Designing a minibinder against a site-specific integrase

The surface this binder covers is a stretch of helices and connecting loops, where hydrophobic side chains lie among polar groups and exposed backbone. It belongs to a site-specific integrase from the Terrabacteria group, possibly just one domain of that protein. Nothing here is measured: every structure and every effect on binding is predicted.

The target: MLLREFWNDRFWPYCTRNLRESTRVGYESAWRLHVMPCFGGMGMDAISVELVDKWLANFDTAGAARKAWAVLRAILRRAIRWNLLDVDITRRDIQLPAKPHYEPQILTIRQQRALLQGFYGHPLEAWLICAVSCGLRTEEGYGLEWSDIDLRSGVLHVERGLQWVSGHEVTVPPKTELSRRTLPLPRFAVKRLRELRPREGGRLIGTLTPPQAARQYK

The starting binder, 91 residues long: MSEEEKYYVNLAGKRILVDDVTEEDLVAVAKEYKVPVDENGNPLYYELQLPLEIIKSFLKFLNKRYKGREDADKIIVKYLLIARYGEEIDN

In silico complex, binder last:
Amino acid sequence: MLLREFWNDRFWPYCTRNLRESTRVGYESAWRLHVMPCFGGMGMDAISVELVDKWLANFDTAGAARKAWAVLRAILRRAIRWNLLDVDITRRDIQLPAKPHYEPQILTIRQQRALLQGFYGHPLEAWLICAVSCGLRTEEGYGLEWSDIDLRSGVLHVERGLQWVSGHEVTVPPKTELSRRTLPLPRFAVKRLRELRPREGGRLIGTLTPPQAARQYK
Amino acid sequence: MSEEEKYYVNLAGKRILVDDVTEEDLVAVAKEYKVPVDENGNPLYYELQLPLEIIKSFLKFLNKRYKGREDADKIIVKYLLIARYGEEIDN
């Protein structure tokens, strides 16, 4: 049985009867974008650990790879449960890409300088200086306050992250994936931040309302 | 009076008031420059994603800064691609 035949005739009808809409949307998206193009024309028993490893290695992010594998795994496990597939690769070691630091694609030094030059004098310049100079995650940058920056020592303290969920601010817990750390600031950053530092302090993102949890709803 | 100054940008062959720029307009620029994006127009590998409101603020800022230059449109698109997509074009 081809994987696309199982999806069309059995798996998707099951999903529409038994799963919440949010889950179905995620499954359909991963199927259409990632699973179907690669495996849809294959017999389910021909899908090997080797092919899945190669497939997952071609994803641009670990998160996308993990999401795509979760959907393929769900399809194959359902086929096994229904006795339509005997080979169970879902219990084998699958080479998942590393979590977020798998993404080596950060701005180059040249790109960082170009971007900072474009923002020179912009209200968010200080925020951008810190985010790109210290390699901050998006939520860490949003949580950054002037009190976290010691311009005398030339260091930045990562103390928290902020996310917005359904219009409500959520502080990212420091003891999960986000670790507290102290990072050196380049000399140019210290010099410019001294010029930009406001008297009252506050968040570097300022009064700009951060985007409504865009990363949470993508 | 500077309050009546309107900020326009040329994105993907379309002259747009910056306040009216949409996510779809940004995707059109990405397609024009063959920037690697997913089917939803999101960057494939750029972690620092500037949201639309920050991008619009930046476009207004660039428009004012480079007003009157013959190459203003090219400069603005160059900065947009770096800021939104982490991509740099050679021209």
């Amino acid at each position: 049985m081809l994987l696309r035949e199982f999806w069309n005739d059995r798996f998707w009808p099951y999903c529409t009867r038994n799963l919440r809409e949010s889950t179905r949307v995620g499954y359909e998206s991963a199927w259409r974008l990632h699973v179907m193009p690669c495996f849809g024309g294959m017999g389910m028993d021909a899908i090997s650990v080797e092919l899945v490893d190669k497939w997952l290695a071609n994803f641009d992010t670990a998160g996308a790879a993990r999401k795509a594998w979760a959907v393929l795994r769900a399809i194959l496990r359902r086929a096994i449960r229904w006795n339509l597939l005997d080979v169970d690769i879902t219990r084998r070691d699958i080479q998942l890409p590393a979590k977020p630091h798998y993404e080596p694609q950060i701005l180059t030094i040249r790109q960082q300088r170009a971007l900072l030059q474009g923002f020179y004098g912009h209200p968010l310049e200080a925020w951008l200086i810190c985010a790109v100079s210290c390699g901050l995650r998006t939520e860490e940058g949003y949580g950054l306050e002037w009190s976290d920056i010691d311009l005398r020592s030339g260091v930045l303290h990562v103390e928290r992250g902020l996310q917005w969920v359904s219009g409500h601010e959520v502080t990212v817990p420091p003891k999960t994936e986000l670790s507290r750390r102290t990072l050196p600031l380049p000399r140019f950053a210290v010099k410019r931040l001294r010029e930009l530092r406001p008297r009252e302090g506050g968040r570097l993102i300022g009064t700009l309302t951060p985007p409504q949890a865009a990363r949470q709803y993508k | 009076m500077s309050e009546e100054e309107k900020y326009y940008v040329n994105l993907a062959g379309k002259r747009i008031l910056v306040d009216d720029v949409t996510e779809e307009d940004l995707v059109a620029v990405a397609k024009e420059y063959k920037v690697p994006v997913d089917e939803n127009g999101n960057p494939l590998y750029y972690e620092l994603q500037l949201p639309l409101e920050i991008i619009k603020s930046f476009l207004k800022f660039l428009n004012k800064r480079y007003k009157g230059r013959e190459d203003a449109d090219k400069i603005i698109v160059k900065y947009l691609l770096i800021a939104r997509y982490g991509e740099e074009i050679d021209n």

Each variant makes one replacement in the template, the best design so far, and is compared with it.

1. Does changing leucine 50 to glutamate leave the binder better or worse at binding? Result: far worse, by prediction. In the template, this loop leucine rests against the target's Phe119 and Trp127, while the variant finds no reliable binding position. The likely cause is the cost of burying a charge against aromatic rings.

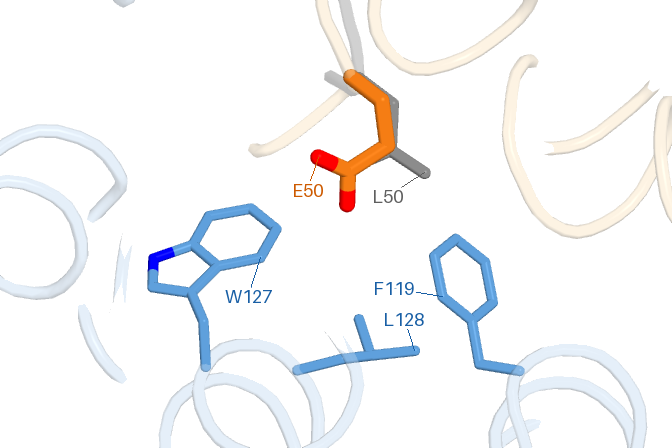
Leucine 50 to glutamate beside the target's Phe119, Trp127 and Leu128, with the old side chain gray, the new one orange and target residues blue. Each close-up shows one of several predicted models, with close polar atoms joined by dashes; only those that persist from model to model count as bonds in the text.

2. Gain, loss or no change from glutamine 49 to asparagine? Result: essentially no predicted change. The loop glutamine only grazes the target's Thr138, and the shorter amide grazes Thr138 and Tyr142. Neither seems to contribute much, and the template stands.

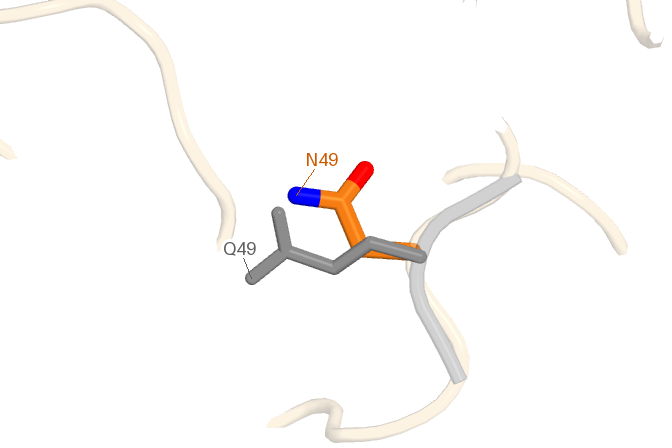
Glutamine 49 to asparagine, with no target residue near enough to draw.

3. Should we worry about changing leucine 50 to alanine? Result: yes, binding is predicted to worsen. Again the model cannot place the binder with any certainty. Alanine brings no charge, so this suggests that reaching the target's Phe119 and Trp127 also takes hydrophobic bulk. Leucine stays.

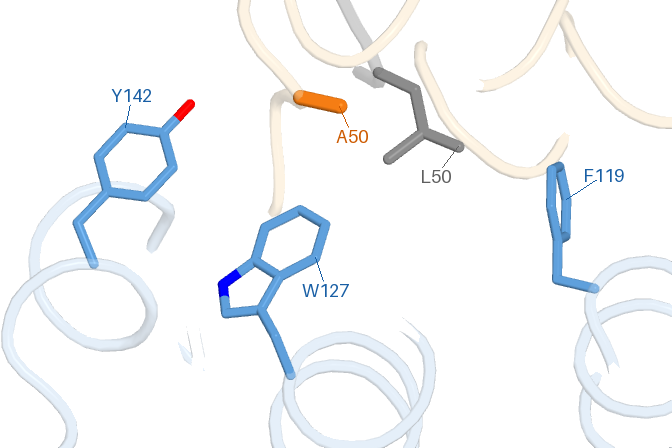
Leucine 50 to alanine, with the target's Phe119, Trp127 and Tyr142.

4. Phenylalanine 61 to serine: keep or toss? Result: toss, as modelled binding worsens. From the binder's second helix, the ring lies against the target's Gly121 and His122, whereas serine merely brushes Gly118. The binder shifts, its Ile54 meeting the target's Phe119 and its Tyr45 leaving the target's Gln105. Serine is probably too small to cover this loop.

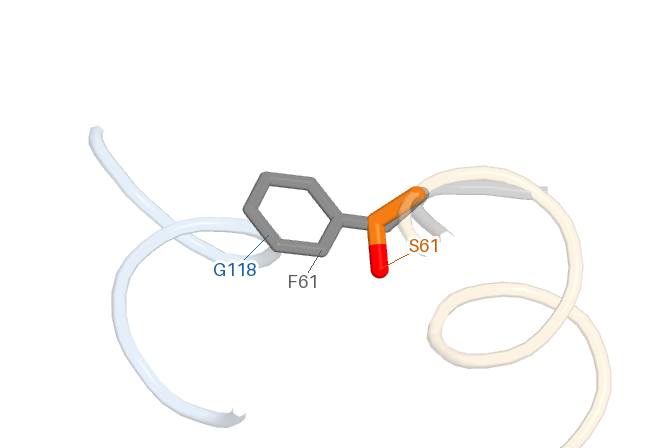
Phenylalanine 61 to serine, near the target's Gly118.

5. How would phenylalanine 61 to histidine change the interaction? Result: it is predicted to strengthen it. Histidine keeps the contacts with the target's Gly121 and His122, reaches Phe119 and Tyr217, and hydrogen-bonds to Tyr217 and the backbone of Tyr120. The binder's Lys60 also meets Tyr217. A ring with polar nitrogens apparently suits this loop, covering it while pairing with its backbone. This variant becomes the template.

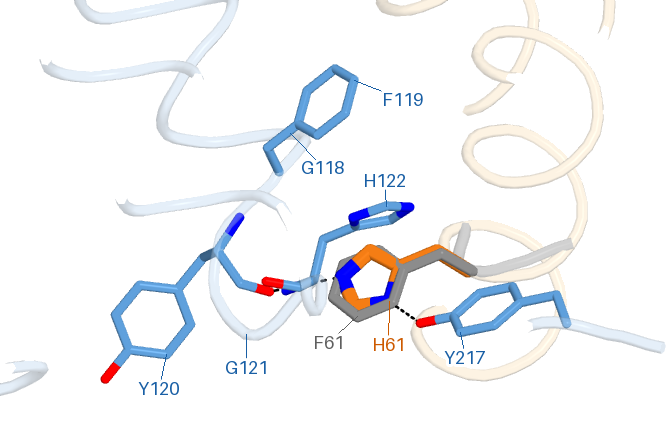
Phenylalanine 61 to histidine, with the target's Gly118 through His122 and Tyr217.

6. Is binding better or worse after changing leucine 44 to isoleucine? Result: better in the model. This loop leucine hardly meets the target's Tyr102, and isoleucine only skims Gln105. The binder moves, however: its Tyr46 takes over from Tyr45 against the target's Gln105, and its His61 loses the target's Phe119. Branching near the backbone may reshape the loop, but the contacts do not explain the gain. Isoleucine joins the template.

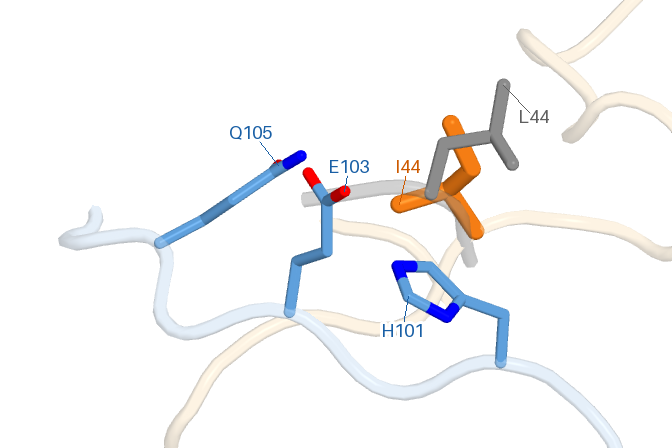
Leucine 44 to isoleucine, with the target's His101, Glu103 and Gln105.

7. Do we gain or lose with tyrosine 79 to phenylalanine? Result: neither, as computed binding is about equal. Both rings sit in the binder's third helix against the target's Ala114 and Gly118, so the hydroxyl appears dispensable. The template retains tyrosine.

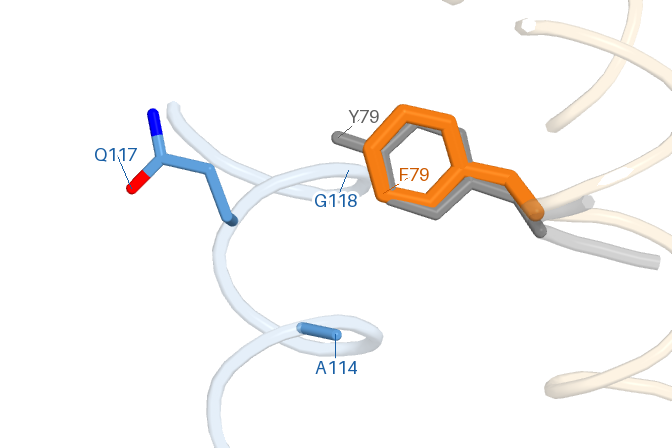
Tyrosine 79 to phenylalanine, with the target's Ala114, Gln117 and Gly118.

8. Is arginine 65 to proline a cause for concern? Result: yes, predicted binding is far worse. Arginine reaches from the second helix to hydrogen-bond with the backbone of the target's Gln117 and Gly118; with proline, no dependable complex emerges. Proline cannot donate those bonds and may also distort the helix, and this variant cannot separate the two effects. Arginine stays.

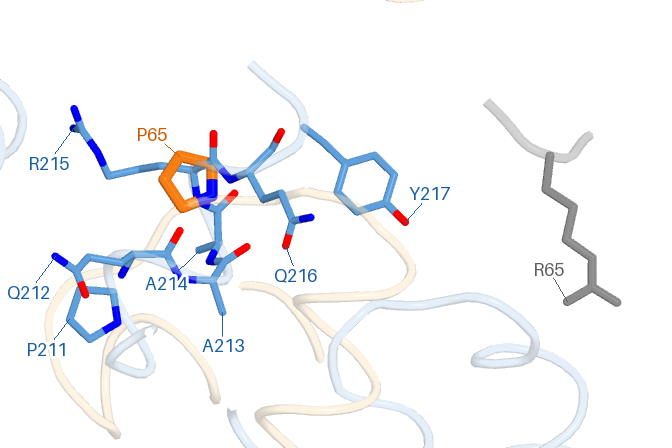
Arginine 65 to proline, laid onto the template's pose, with the target's Pro211 through Tyr217.

9. Would you keep or discard histidine 61 to alanine? Result: discard it, since modelled binding falls sharply. In the current template, histidine hydrogen-bonds to the target's Tyr217 and the backbone of Gly118 and Tyr120, and lies against Gly121 and His122. Alanine retains only a contact with Tyr217. The binder's Tyr79 also leaves the target's Gly118, and its Gly86 loses a backbone hydrogen bond to the target's Gln111. Taken with serine and phenylalanine, this suggests that the position needs a ring and does best with a polar one.

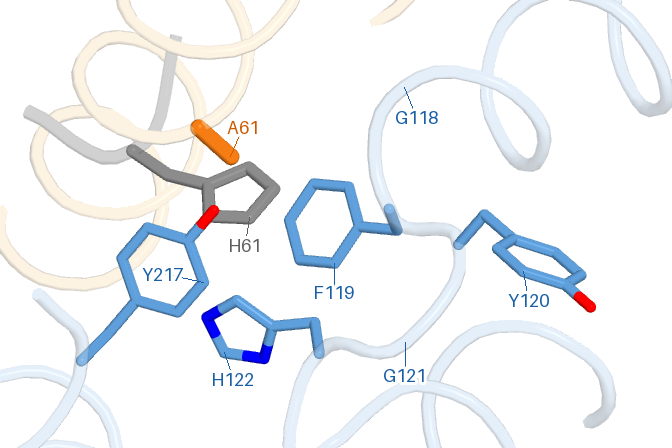
Histidine 61 to alanine, with the target's Gly118 through His122 and Tyr217.

10. What would tyrosine 45 to histidine do to the interaction? Result: it is not expected to change its strength. The loop tyrosine leans on the target's Tyr102, while histidine instead makes a backbone-to-backbone hydrogen bond with Gln105. The binder's Asn40 also meets the target's Gly63. These exchanges may simply balance, and the template is unchanged.

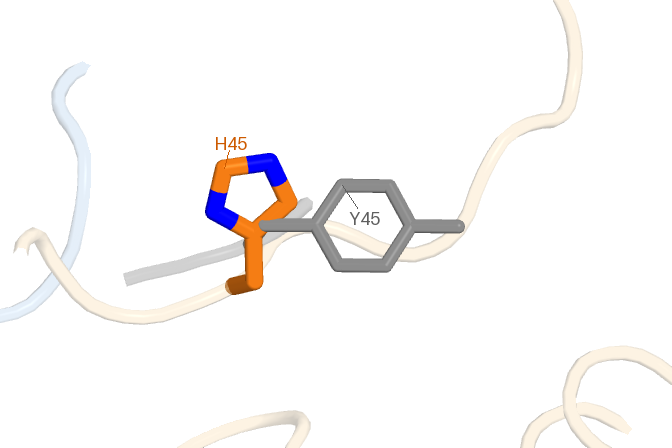
Tyrosine 45 to histidine, with no target residue within drawing range.

11. Better or worse with leucine 50 to tyrosine? Result: worse, the model predicts. Tyrosine keeps the target's Trp127 but trades Phe119 for Leu128, and the binder's Tyr46 loses the target's Gln105. Charged, small and now large aromatic replacements all fall short, suggesting that the site prefers a nonpolar side chain of leucine's size and shape. Leucine remains.

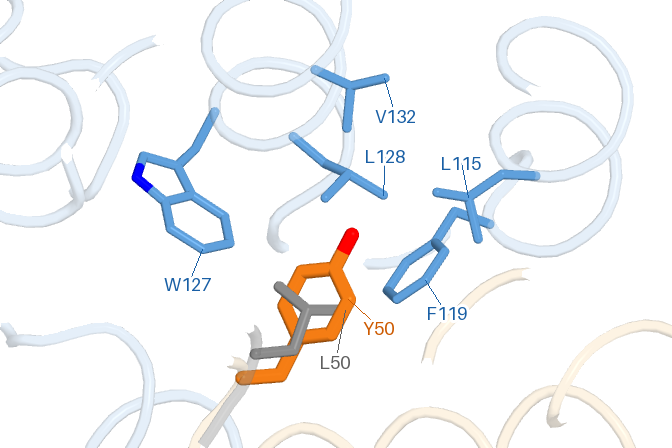
Leucine 50 to tyrosine, with the target's Leu115, Phe119, Trp127, Leu128 and Val132.

12. Is tyrosine 46 to threonine a gain, a loss or neither? Result: a predicted gain. The loop tyrosine touches the target's Gln105 and Leu107, and threonine only Leu107. But the binder shifts, and its Glu47 now lies against the target's Ile106 and Leu107 and hydrogen-bonds to the Leu107 backbone, while its Leu48 leaves the target's Ala131. The smaller, branched side chain plausibly lets the two loops settle together. This variant is the new template.

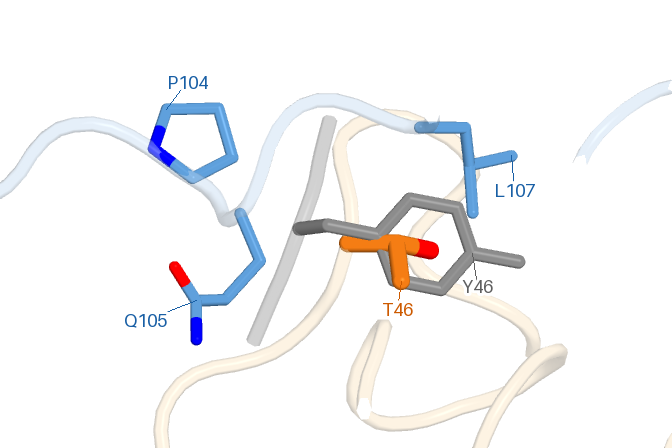
Tyrosine 46 to threonine, with the target's Pro104, Gln105 and Leu107.

13. Need we worry about isoleucine 82 to leucine? Result: no, it seems to leave predicted binding alone. From the third helix, isoleucine contacts the target's Gln111 and Leu115, and leucine adds Ala114. Either hydrophobic shape appears to serve, and the template keeps isoleucine.

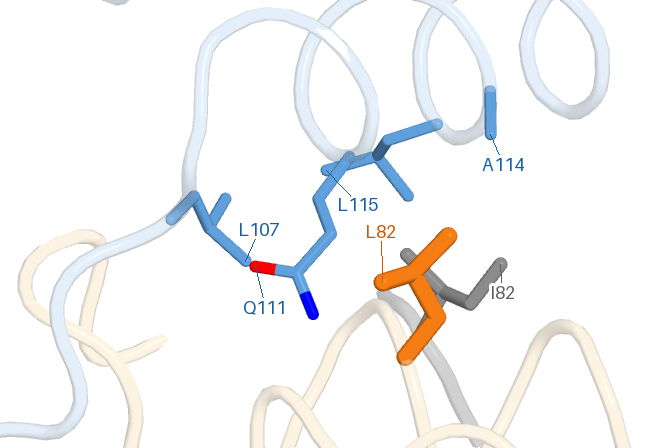
Isoleucine 82 to leucine, with the target's Leu107, Gln111, Ala114 and Leu115.

14. Serine 57 to alanine: take it or leave it? Result: leave it, for computed binding weakens. This second-helix serine hydrogen-bonds to the target's His122, which alanine can do only through its backbone. The binder's Glu39 and Pro51 pick up the target's Gly63 and Tyr142 respectively, but these contacts apparently do not make up for the missing hydroxyl.

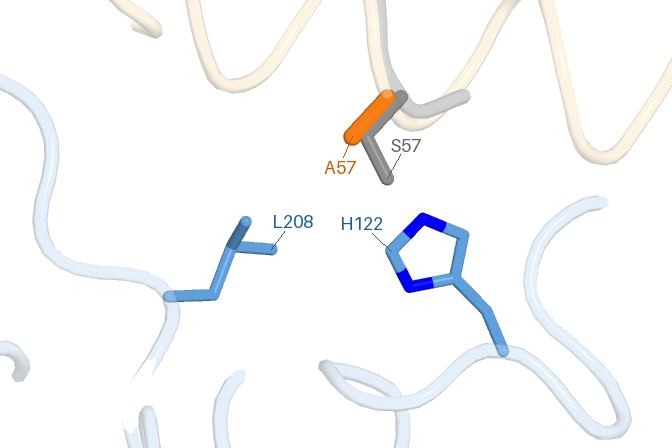
Serine 57 to alanine, with the target's His122 and Leu208.

15. How does glutamate 39 to glutamine affect the interaction? Result: its predicted strength hardly changes. The loop glutamate skims the target's Tyr102, and the neutral glutamine lies more fully against it. Charge seems unimportant here, and the template stands.

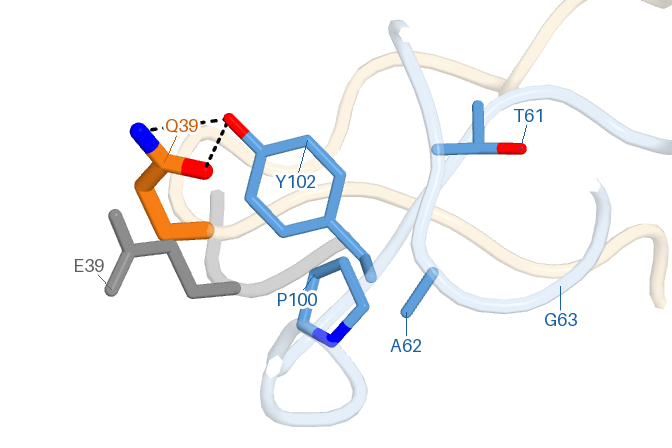
Glutamate 39 to glutamine, with the target's Thr61 through Gly63, Pro100 and Tyr102.

16. Does changing glutamate 53 to phenylalanine put the binder ahead of the template or behind it? Result: neither, as modelled binding looks about equal. This second-helix glutamate has no lasting target contact. Phenylalanine lies along the target's Leu208, Thr209, Pro210 and Pro211, and the binder's Pro51 meets the target's Tyr142. The contacts do not explain why the added coverage brings no benefit. Glutamate stays.

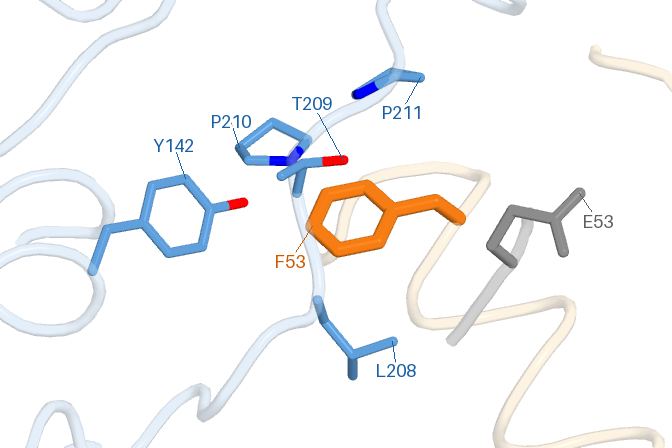
Glutamate 53 to phenylalanine, with the target's Tyr142 and Leu208 through Pro211.

The best design is therefore variant 12, which carries phenylalanine 61 to histidine, leucine 44 to isoleucine and tyrosine 46 to threonine. It is predicted to bind far better than the starting design.

Its sequence: MSEEEKYYVNLAGKRILVDDVTEEDLVAVAKEYKVPVDENGNPIYTELQLPLEIIKSFLKHLNKRYKGREDADKIIVKYLLIARYGEEIDN

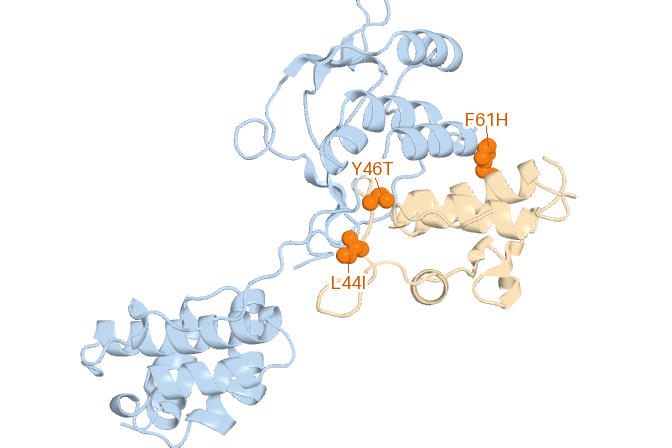
The final complex, with the target pale blue, the binder pale orange and the side chains that differ from the start as orange spheres.

What, then, does this target want? Along its Gln117 to His122 stretch, the predictions favor hydrogen-bonding side chains on the binder's second helix: a hydroxyl at 57 for the target's His122, a polar ring at 61 for the backbone of Gly118 and Tyr120, and arginine at 65 for the backbone of Gln117 and Gly118. Against the target's Trp127, they favor leucine at binder position 50.

In the binder's loop they favor isoleucine at 44 and threonine at 46. In the final model, the binder's Tyr45 and Glu47 pair backbones with the target's Gln105, while its Leu48, never varied, contacts the target's Leu107, Leu128 and Val132. On the third helix, either aromatic tried serves at 79 and either aliphatic at 82, and binder positions 39, 45, 49 and 53 tolerate the replacements tried.

The predictions argue against a charged, tiny or bulky aromatic side chain at binder position 50, a small one at 61, loss of the hydroxyl at 57, and proline at 65.